The target was an HTH luxR-type domain-containing protein from unclassified Candidatus Gastranaerophilales.

Target sequence: MLGHEITNVKRENSKSILTGRELEYLSLASIGCENKMIGTILTVSKATVKKTFETVFVKLHARNRAHAVTIAFVHNILSEEIIRNITDKYSEKLQKYFYQD

Starting minibinder sequence: SERKIALLAAVAIYSYLLQGNVEEAKKVAREALRLLGLPEKEPEYDKYVDEFFEEYEKVKKEEGKLPLFTFVYDKLEEAVEKAQNQ

Modelled complex:
């Protein structure tokens, strides 16, 4: 009997309060993307980006973007695996925005 | 922890590389080795940074695009391992 899996899921769900989509916003912010660029990469409006970050700040008890990124790294909300997955997933769009052929 | 320092350094390096600022990216890599490496290996740190960025430039040239974050992170970790090994 492995009841700890159920208990662990509940604990991780209460600690893991960002959605996968919210993690994408925060990951792109962590590598220096501004709201306009995040909107381009994720194919959403700049207004949606602002609203999403407002939700993220509330969830993390963060005062601003820099604070949210710091909190996320300290608590493993942004981890090596998450940063790898998200930045590599959007690498072509990141290159189009920053890097010129 | 050391893994978090390496992760944050890799994020900063990648951010500078996205901006085309290879010089600042190298400085971050050098600082990461100073923080994570053995002090007695410090005379070799510039060599490890140079090796890292030579591989980066080679892959960028061969592929015609910026290497992935995973490549950058993995190569930084290799440089850190060289700085930590006897």
């Amino acid at each position: 009997m492995l009841g700890h899996e159920i208990t662990n899921v509940k604990r991780e769900n209460s600690k893991s309060i960002l959605t996968g989509r919210e993690l994408e916003y925060l990951s792109l912010a962590s590598i220096g993307c501004e709201n306009k660029m995040i909107g381009t990469i994720l194919t959403v409006s700049k207004a949606t980006v602002k609203k999403t970050f407002e939700t993220v700040f509330v969830k993390l008890h963060a005062r601003n973007r820099a604070h949210a990124v710091t909190i996320a790294f300290v608590h493993n909300i942004l981890s090596e695996e998450i940063i790898r997955n998200i930045t590599d997933k959007y690498s072509e769009k990141l290159q189009k925005y920053f890097y010129q052929d | 922890s050391e893994r978090k320092i390496a992760l944050l350094a890799a994020v900063a390096i990648y951010s500078y590389l996205l901006q085309g600022n290879v010089e600042e990216a190298k400085k971050v890599a050098r600082e990461a080795l100073r923080l994570l490496g053995l002090p007695e290996k410090e005379p070799e740190y510039d060599k490890y940074v140079d090796e890292f960025f030579e591989e980066y430039e080679k892959v960028k040239k061969e592929e015609g695009k910026l290497p992935l974050f995973t490549f950058v992170y993995d190569k930084l970790e290799e440089a850190v391992e060289k700085a930590q090994n006897q």

Every structure and binding outcome described here was computed rather than measured.

L18M+F69W was predicted to reduce affinity sharply relative to the starting design, the first baseline. L18, in the binder's first helix, had rested against target L94 and F98, while F69, in its fourth, had lain across target I83, R84 and T87. The variant could not be placed reliably, and neither mutation could be singled out.

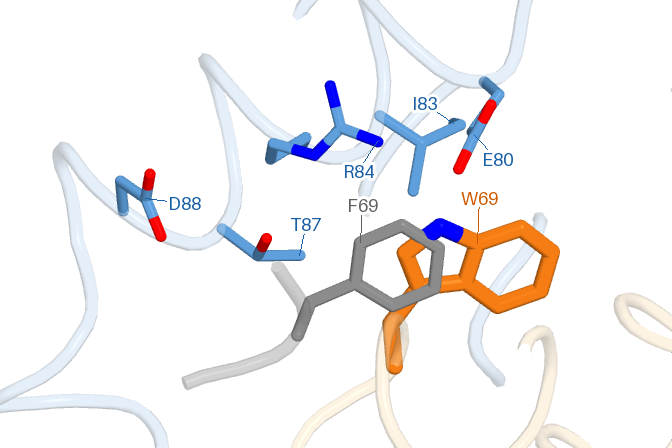
F69W near target I83, R84, T87 and D88, with the old side chain gray, the new one orange and target residues blue. In every panel, a dashed line is a polar contact in that particular model; only those that persist from model to model count as bonds in the text.

Computationally, the binder carrying L18M alone bound less well than the baseline. Methionine kept target F98 but traded L94 for I31, and the backbone of binder F69 and T70 lost its hydrogen bonds to target D88. The longer, more flexible side chain may have shifted how the binder sat.

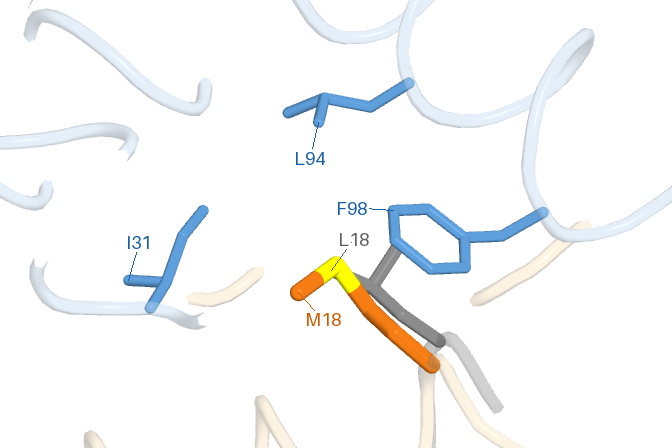
L18M with target I31, L94 and F98.

With F69R+Y73W, the binder was expected to bind far less tightly, and no dependable complex emerged. Both positions lay in the fourth helix, where binder Y73 had met target E80 and R84. A positive charge near target R84, a bulkier ring, or both could have been responsible.

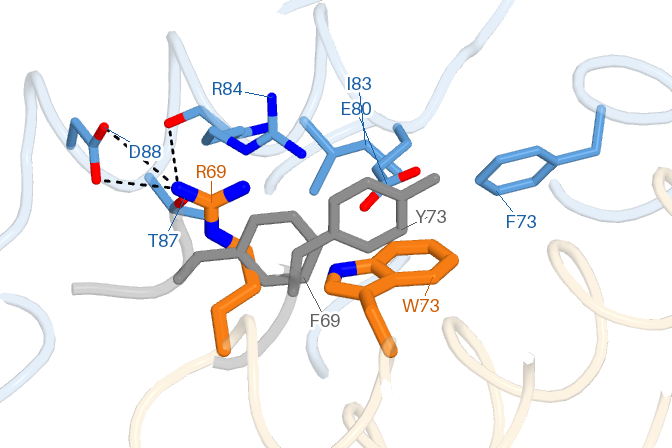
F69R+Y73W with target E80, I83, R84, T87 and D88.

As a result of Y73F, predicted affinity increased, and this variant became the baseline. Removing the hydroxyl cost a hydrogen bond to target E80, but the ring stayed against E80 and R84. Binder Y14 gained contact with target T87, while binder K4 lost a hydrogen bond to target N76. The ring apparently mattered more than the hydroxyl, which may not have repaid the cost of shedding water.

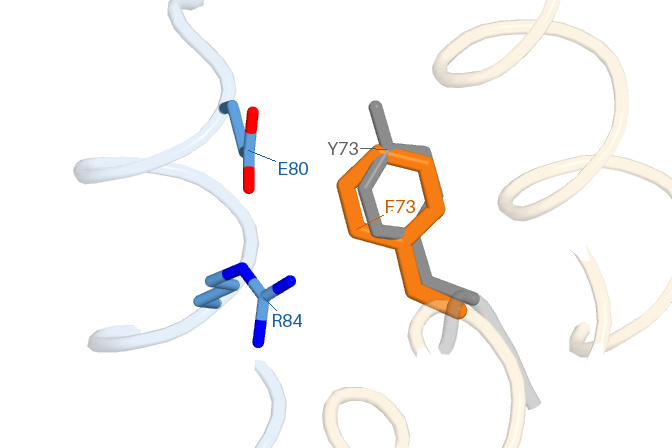
Y73F with target E80 and R84.

For Q19R+L68I, modelled binding improved, and both mutations were carried forward. In the first helix, arginine kept the glutamine's contact with target F98 and added hydrogen bonds to the backbone of target I31 and G32, a job suited to its long reach and several donors. In the loop before the fourth helix, isoleucine touched target S91 as well as D88. Either could have supplied the gain.

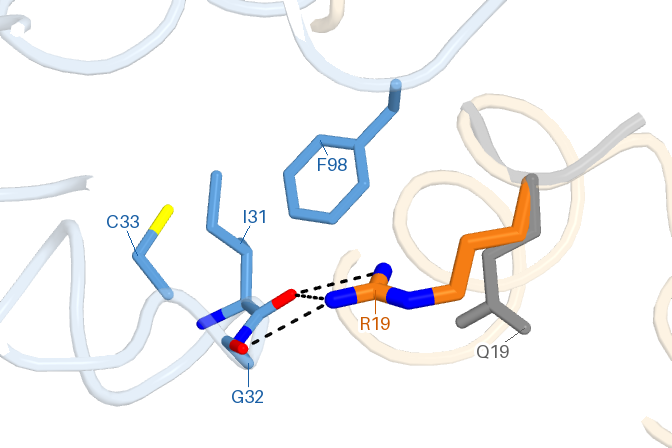
Q19R with target I31, G32, C33 and F98.

I68Y+F69L was predicted to weaken binding greatly, leaving the binder's position uncertain. It put a large ring where isoleucine had met target D88 and S91, and removed the ring that had covered target I83, R84 and T87. Crowding and lost packing were both plausible causes.

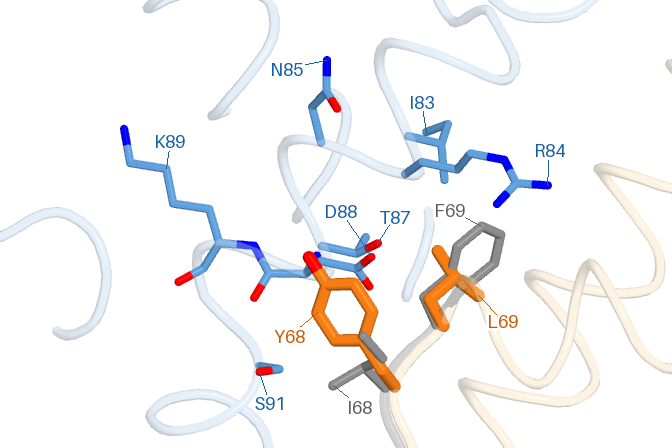
I68Y+F69L laid onto the earlier design's pose, with target I83, R84, T87, D88 and S91.

In the calculations, the F69H binder compared very poorly with the baseline and had no well-defined placement. This variant isolated position 69. Histidine is aromatic but smaller and more polar, which suggested that the surface formed by target I83, R84 and T87 needed a nonpolar ring of about phenylalanine's size.

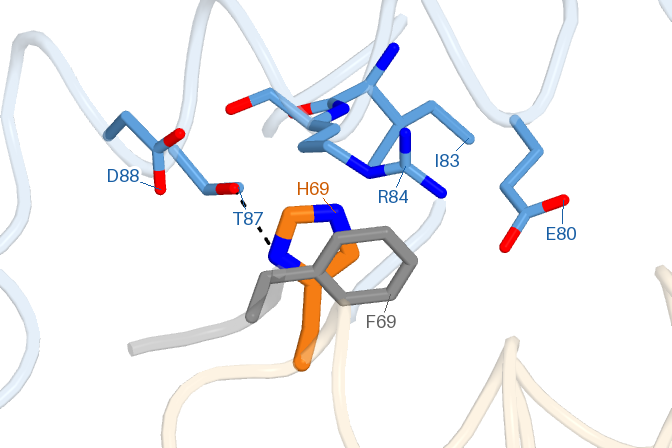
F69H with target I83, R84, T87 and D88.

With L7I+D74V, much looser binding was expected. In the first helix, leucine had touched target F73, E80 and I83, whereas isoleucine, which branches closer to the backbone, kept only E80. In the fourth helix, valine gave up the aspartate's salt bridge to target R84 and made no lasting contact. Both losses may have counted.

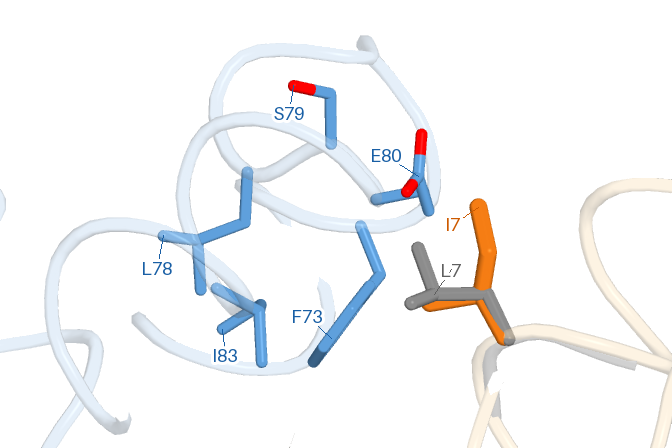
L7I with target F73, E80 and I83.

Following L7V+F73H, computed affinity fell steeply. The shorter valine no longer reached target I83, and histidine at binder position 73 kept target E80 but lost R84. Binder F69 also parted from target T87. Thinner packing along this target helix was a likely explanation, though the two mutations were not separated.

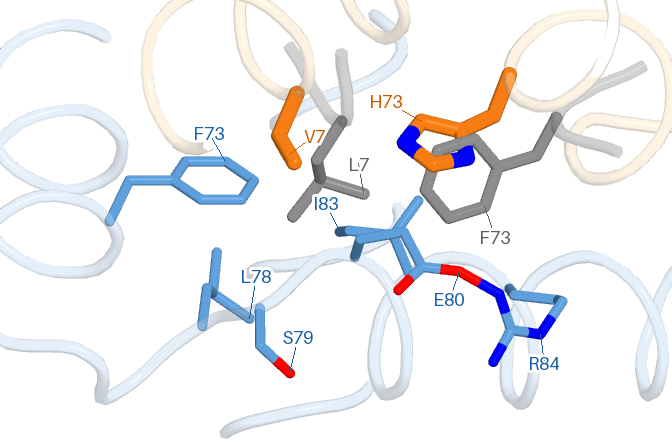
L7V+F73H with target F73, E80, I83 and R84.

For I68T+T70S, predicted binding held about steady, and the baseline was retained. Threonine at 68 only grazed target D88 and S91. Serine at 70, in the fourth helix, preserved the hydrogen bonds to target R84 and D88, suggesting that the threonine's methyl group was dispensable.

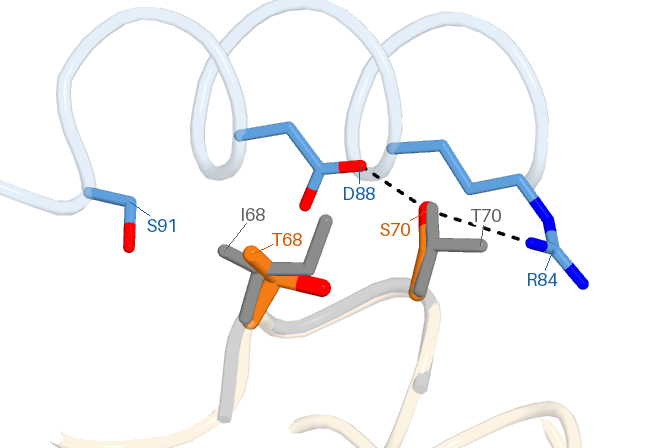
I68T+T70S with target R84, D88 and S91.

V11Y+I68Y was predicted to cut affinity severely, with no trustworthy binding arrangement. Binder V11, in the first helix, had sat against target I31, and binder I68 against target D88 and S91. Either tyrosine may have been too bulky for its site.

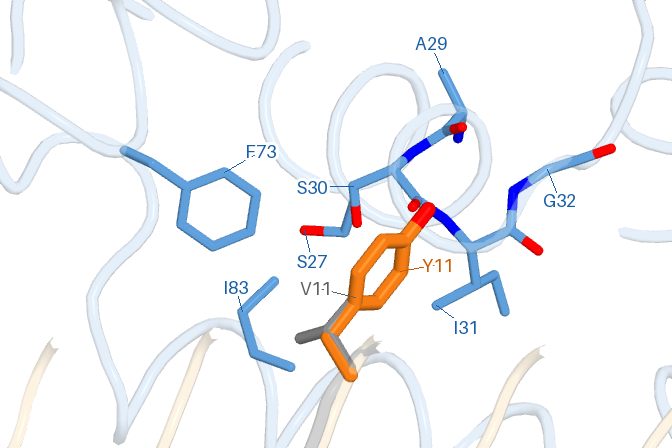
V11Y laid onto the earlier design's pose, with target S30, I31, F73 and I83.

Computationally, the binder carrying L18E+L66A bound far less favorably and did not settle into a clear position. Glutamate brought a charge to the nonpolar target residues L94 and F98. Alanine shortened a binder loop side chain that had lain against target Q95 and Y99. Each could have weakened this end of the interface.

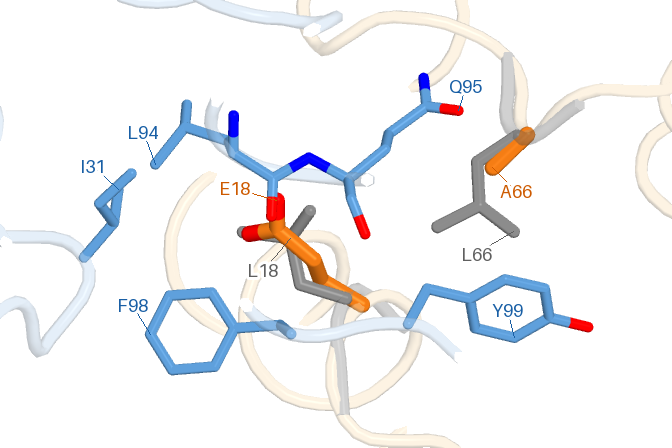
L18E+L66A laid onto the earlier design's pose, with target L94, Q95, F98 and Y99.

With V11F alone, the binder was expected to bind much less tightly, and its placement was again unresolved. Phenylalanine is nonpolar like valine, so size or shape was the likely problem. The space beside target I31 seemed too tight for a ring, consistent with the variant containing V11Y.

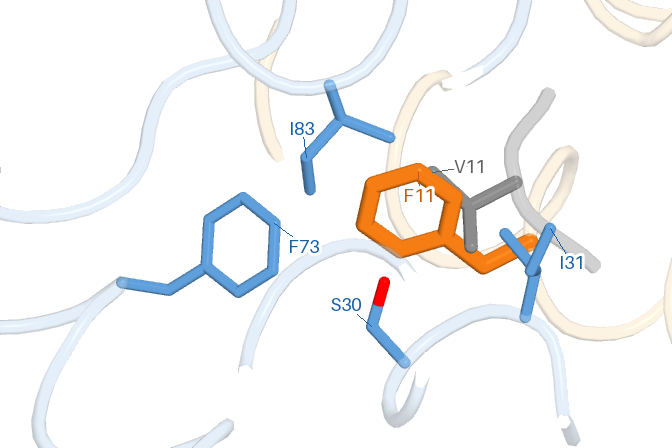
V11F with target S30, I31, F73 and I83.

As a result of K4L+T70S, modelled affinity rose, and the pair entered the baseline. In the first helix, lysine had hydrogen-bonded to the backbone of target F73 and V74, whereas leucine offered F73 a nonpolar contact. Serine again kept the bonds to target R84 and D88. The changed contacts pointed toward K4L, but it was never tested alone.

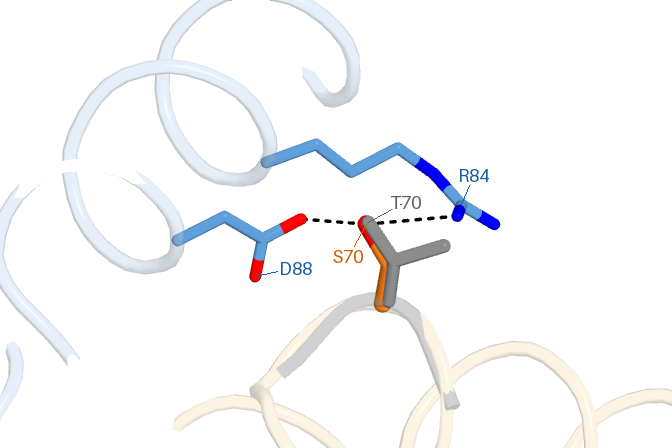
T70S with target R84 and D88.

For L7Q, predicted binding deteriorated greatly. Glutamine gained a hydrogen bond to the backbone of target E80 and touched S79, but lost I83, as isoleucine and valine had. Binder L18 and I68 also lost target contacts. The new polar bond apparently could not replace leucine's fit between target F73 and I83.

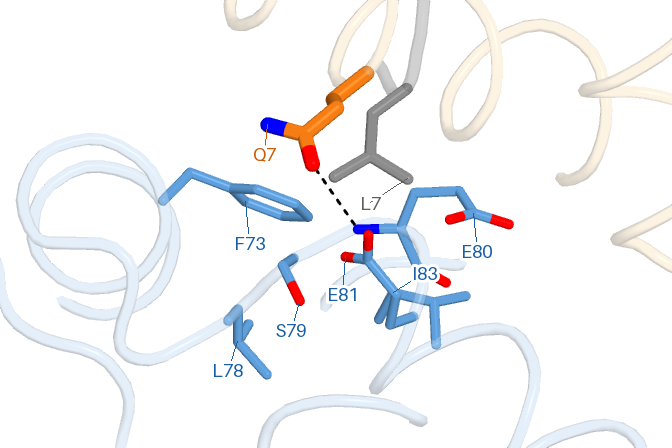
L7Q with target F73, S79, E80 and I83.

L18G was predicted to lower affinity by a wide margin. Lacking a side chain, glycine lost target L94 and only brushed F98 and Y99. Neighboring binder R19 also lost its hold on target I31 and F98. Together with L18M, this suggested that leucine's particular shape mattered, and glycine may also have loosened the helix.

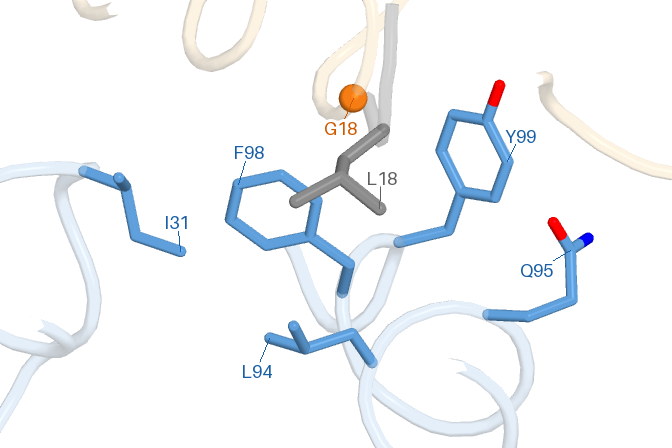
L18G with target L94, F98 and Y99.

In the calculations, the L4A+S15G binder fared much worse than the baseline. Alanine no longer maintained contact with target F73. Glycine removed the serine's hydrogen bond to the backbone of target I31 and left little contact there. Two points of attachment on the first helix were weakened together, so their shares remained unknown.

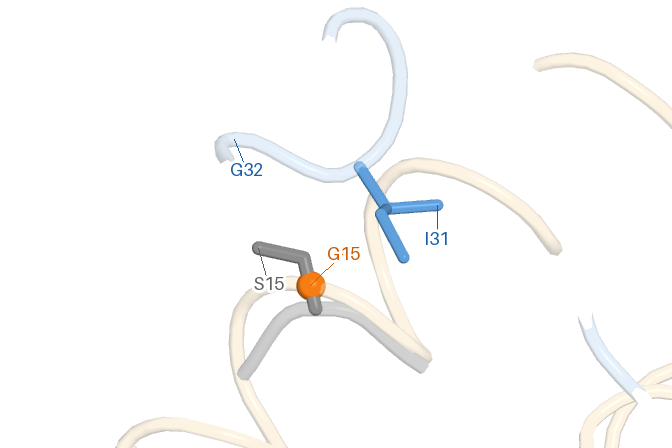
S15G with target I31 and G32.

With Y14L, far weaker binding was expected, and the complex could not be modelled with confidence. The tyrosine, in the first helix, had leaned against target I31. Leucine may have been too small to fill that space, although this lone contact did not fully explain so large a loss.

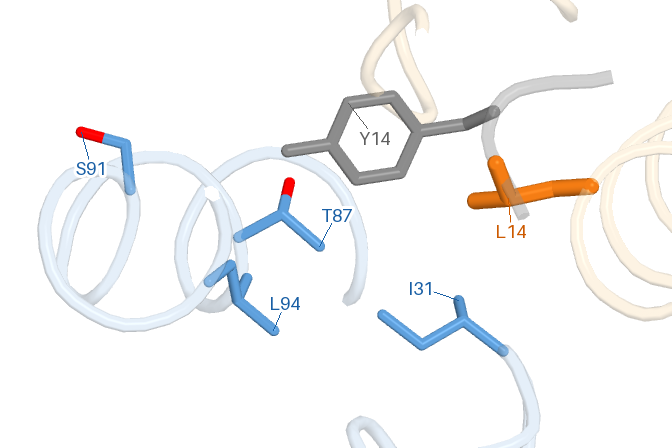
Y14L with target I31, T87, S91 and L94.

After V11E+S70H, computed affinity dropped sharply, and no reliable placement was found. Glutamate put a larger, charged group beside target I31, while histidine replaced the small hydroxyl side chain bonded to target R84 and D88. Either could have disrupted the fit.

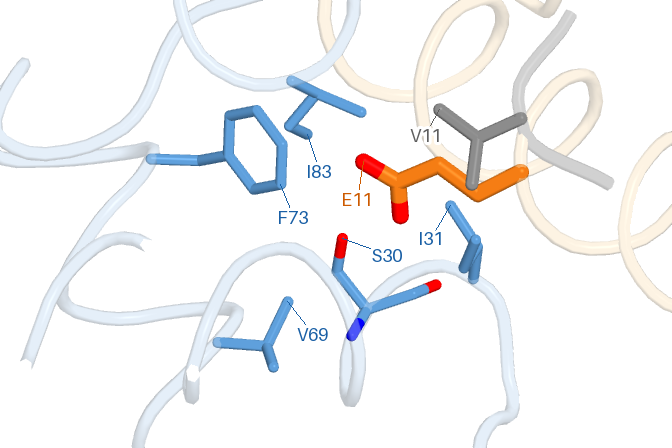
V11E laid out with target S30, I31, F73 and I83.

The best design overall carried K4L+Q19R+L68I+T70S+Y73F. It was predicted to bind far better than the starting design, through a confidently modelled interface.

Final sequence: SERLIALLAAVAIYSYLLRGNVEEAKKVAREALRLLGLPEKEPEYDKYVDEFFEEYEKVKKEEGKLPIFSFVFDKLEEAVEKAQNQ

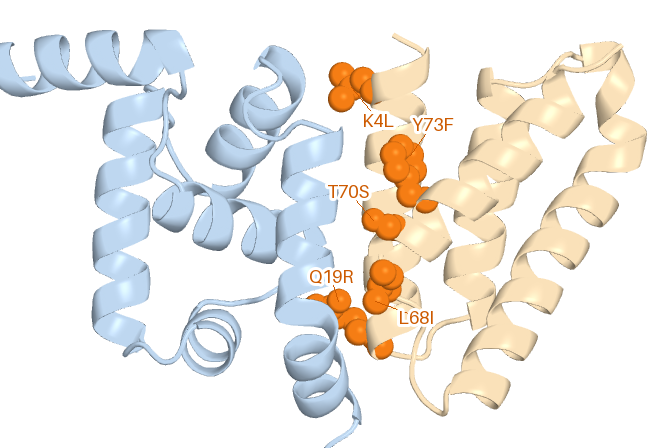
The final complex, with the target pale blue, the binder pale orange and the side chains that differ from the start as orange spheres.

For this target, the predictions favored closely fitted nonpolar side chains along the binder's first helix: leucines at 4, 7 and 8 against target F73, a compact valine at 11 and a tyrosine at 14 against target I31, and leucine at 18 against target L94 and F98. Binder S15 and R19 supplied hydrogen bonds to the target backbone at I31, with R19 also reaching G32.

In the fourth helix, the predictions favored phenylalanine at 69 over target I83, R84 and T87, phenylalanine at 73 against target E80 and R84, and a small hydroxyl side chain at 70 for target R84 and D88. The best design also had binder L66 and I68 resting on the target, and salt bridges from binder R3 to target E80, K65 to target E92, and D74 and E77 to target R84, though none of these was tested alone.

The clearest things to avoid, by prediction, were a ring at binder position 11, a polar residue at 7 or 69, leucine in place of Y14, and lengthening or removing the side chain at 18. An extra hydrogen bond was not in itself a predicted advantage when it came at the expense of nonpolar packing.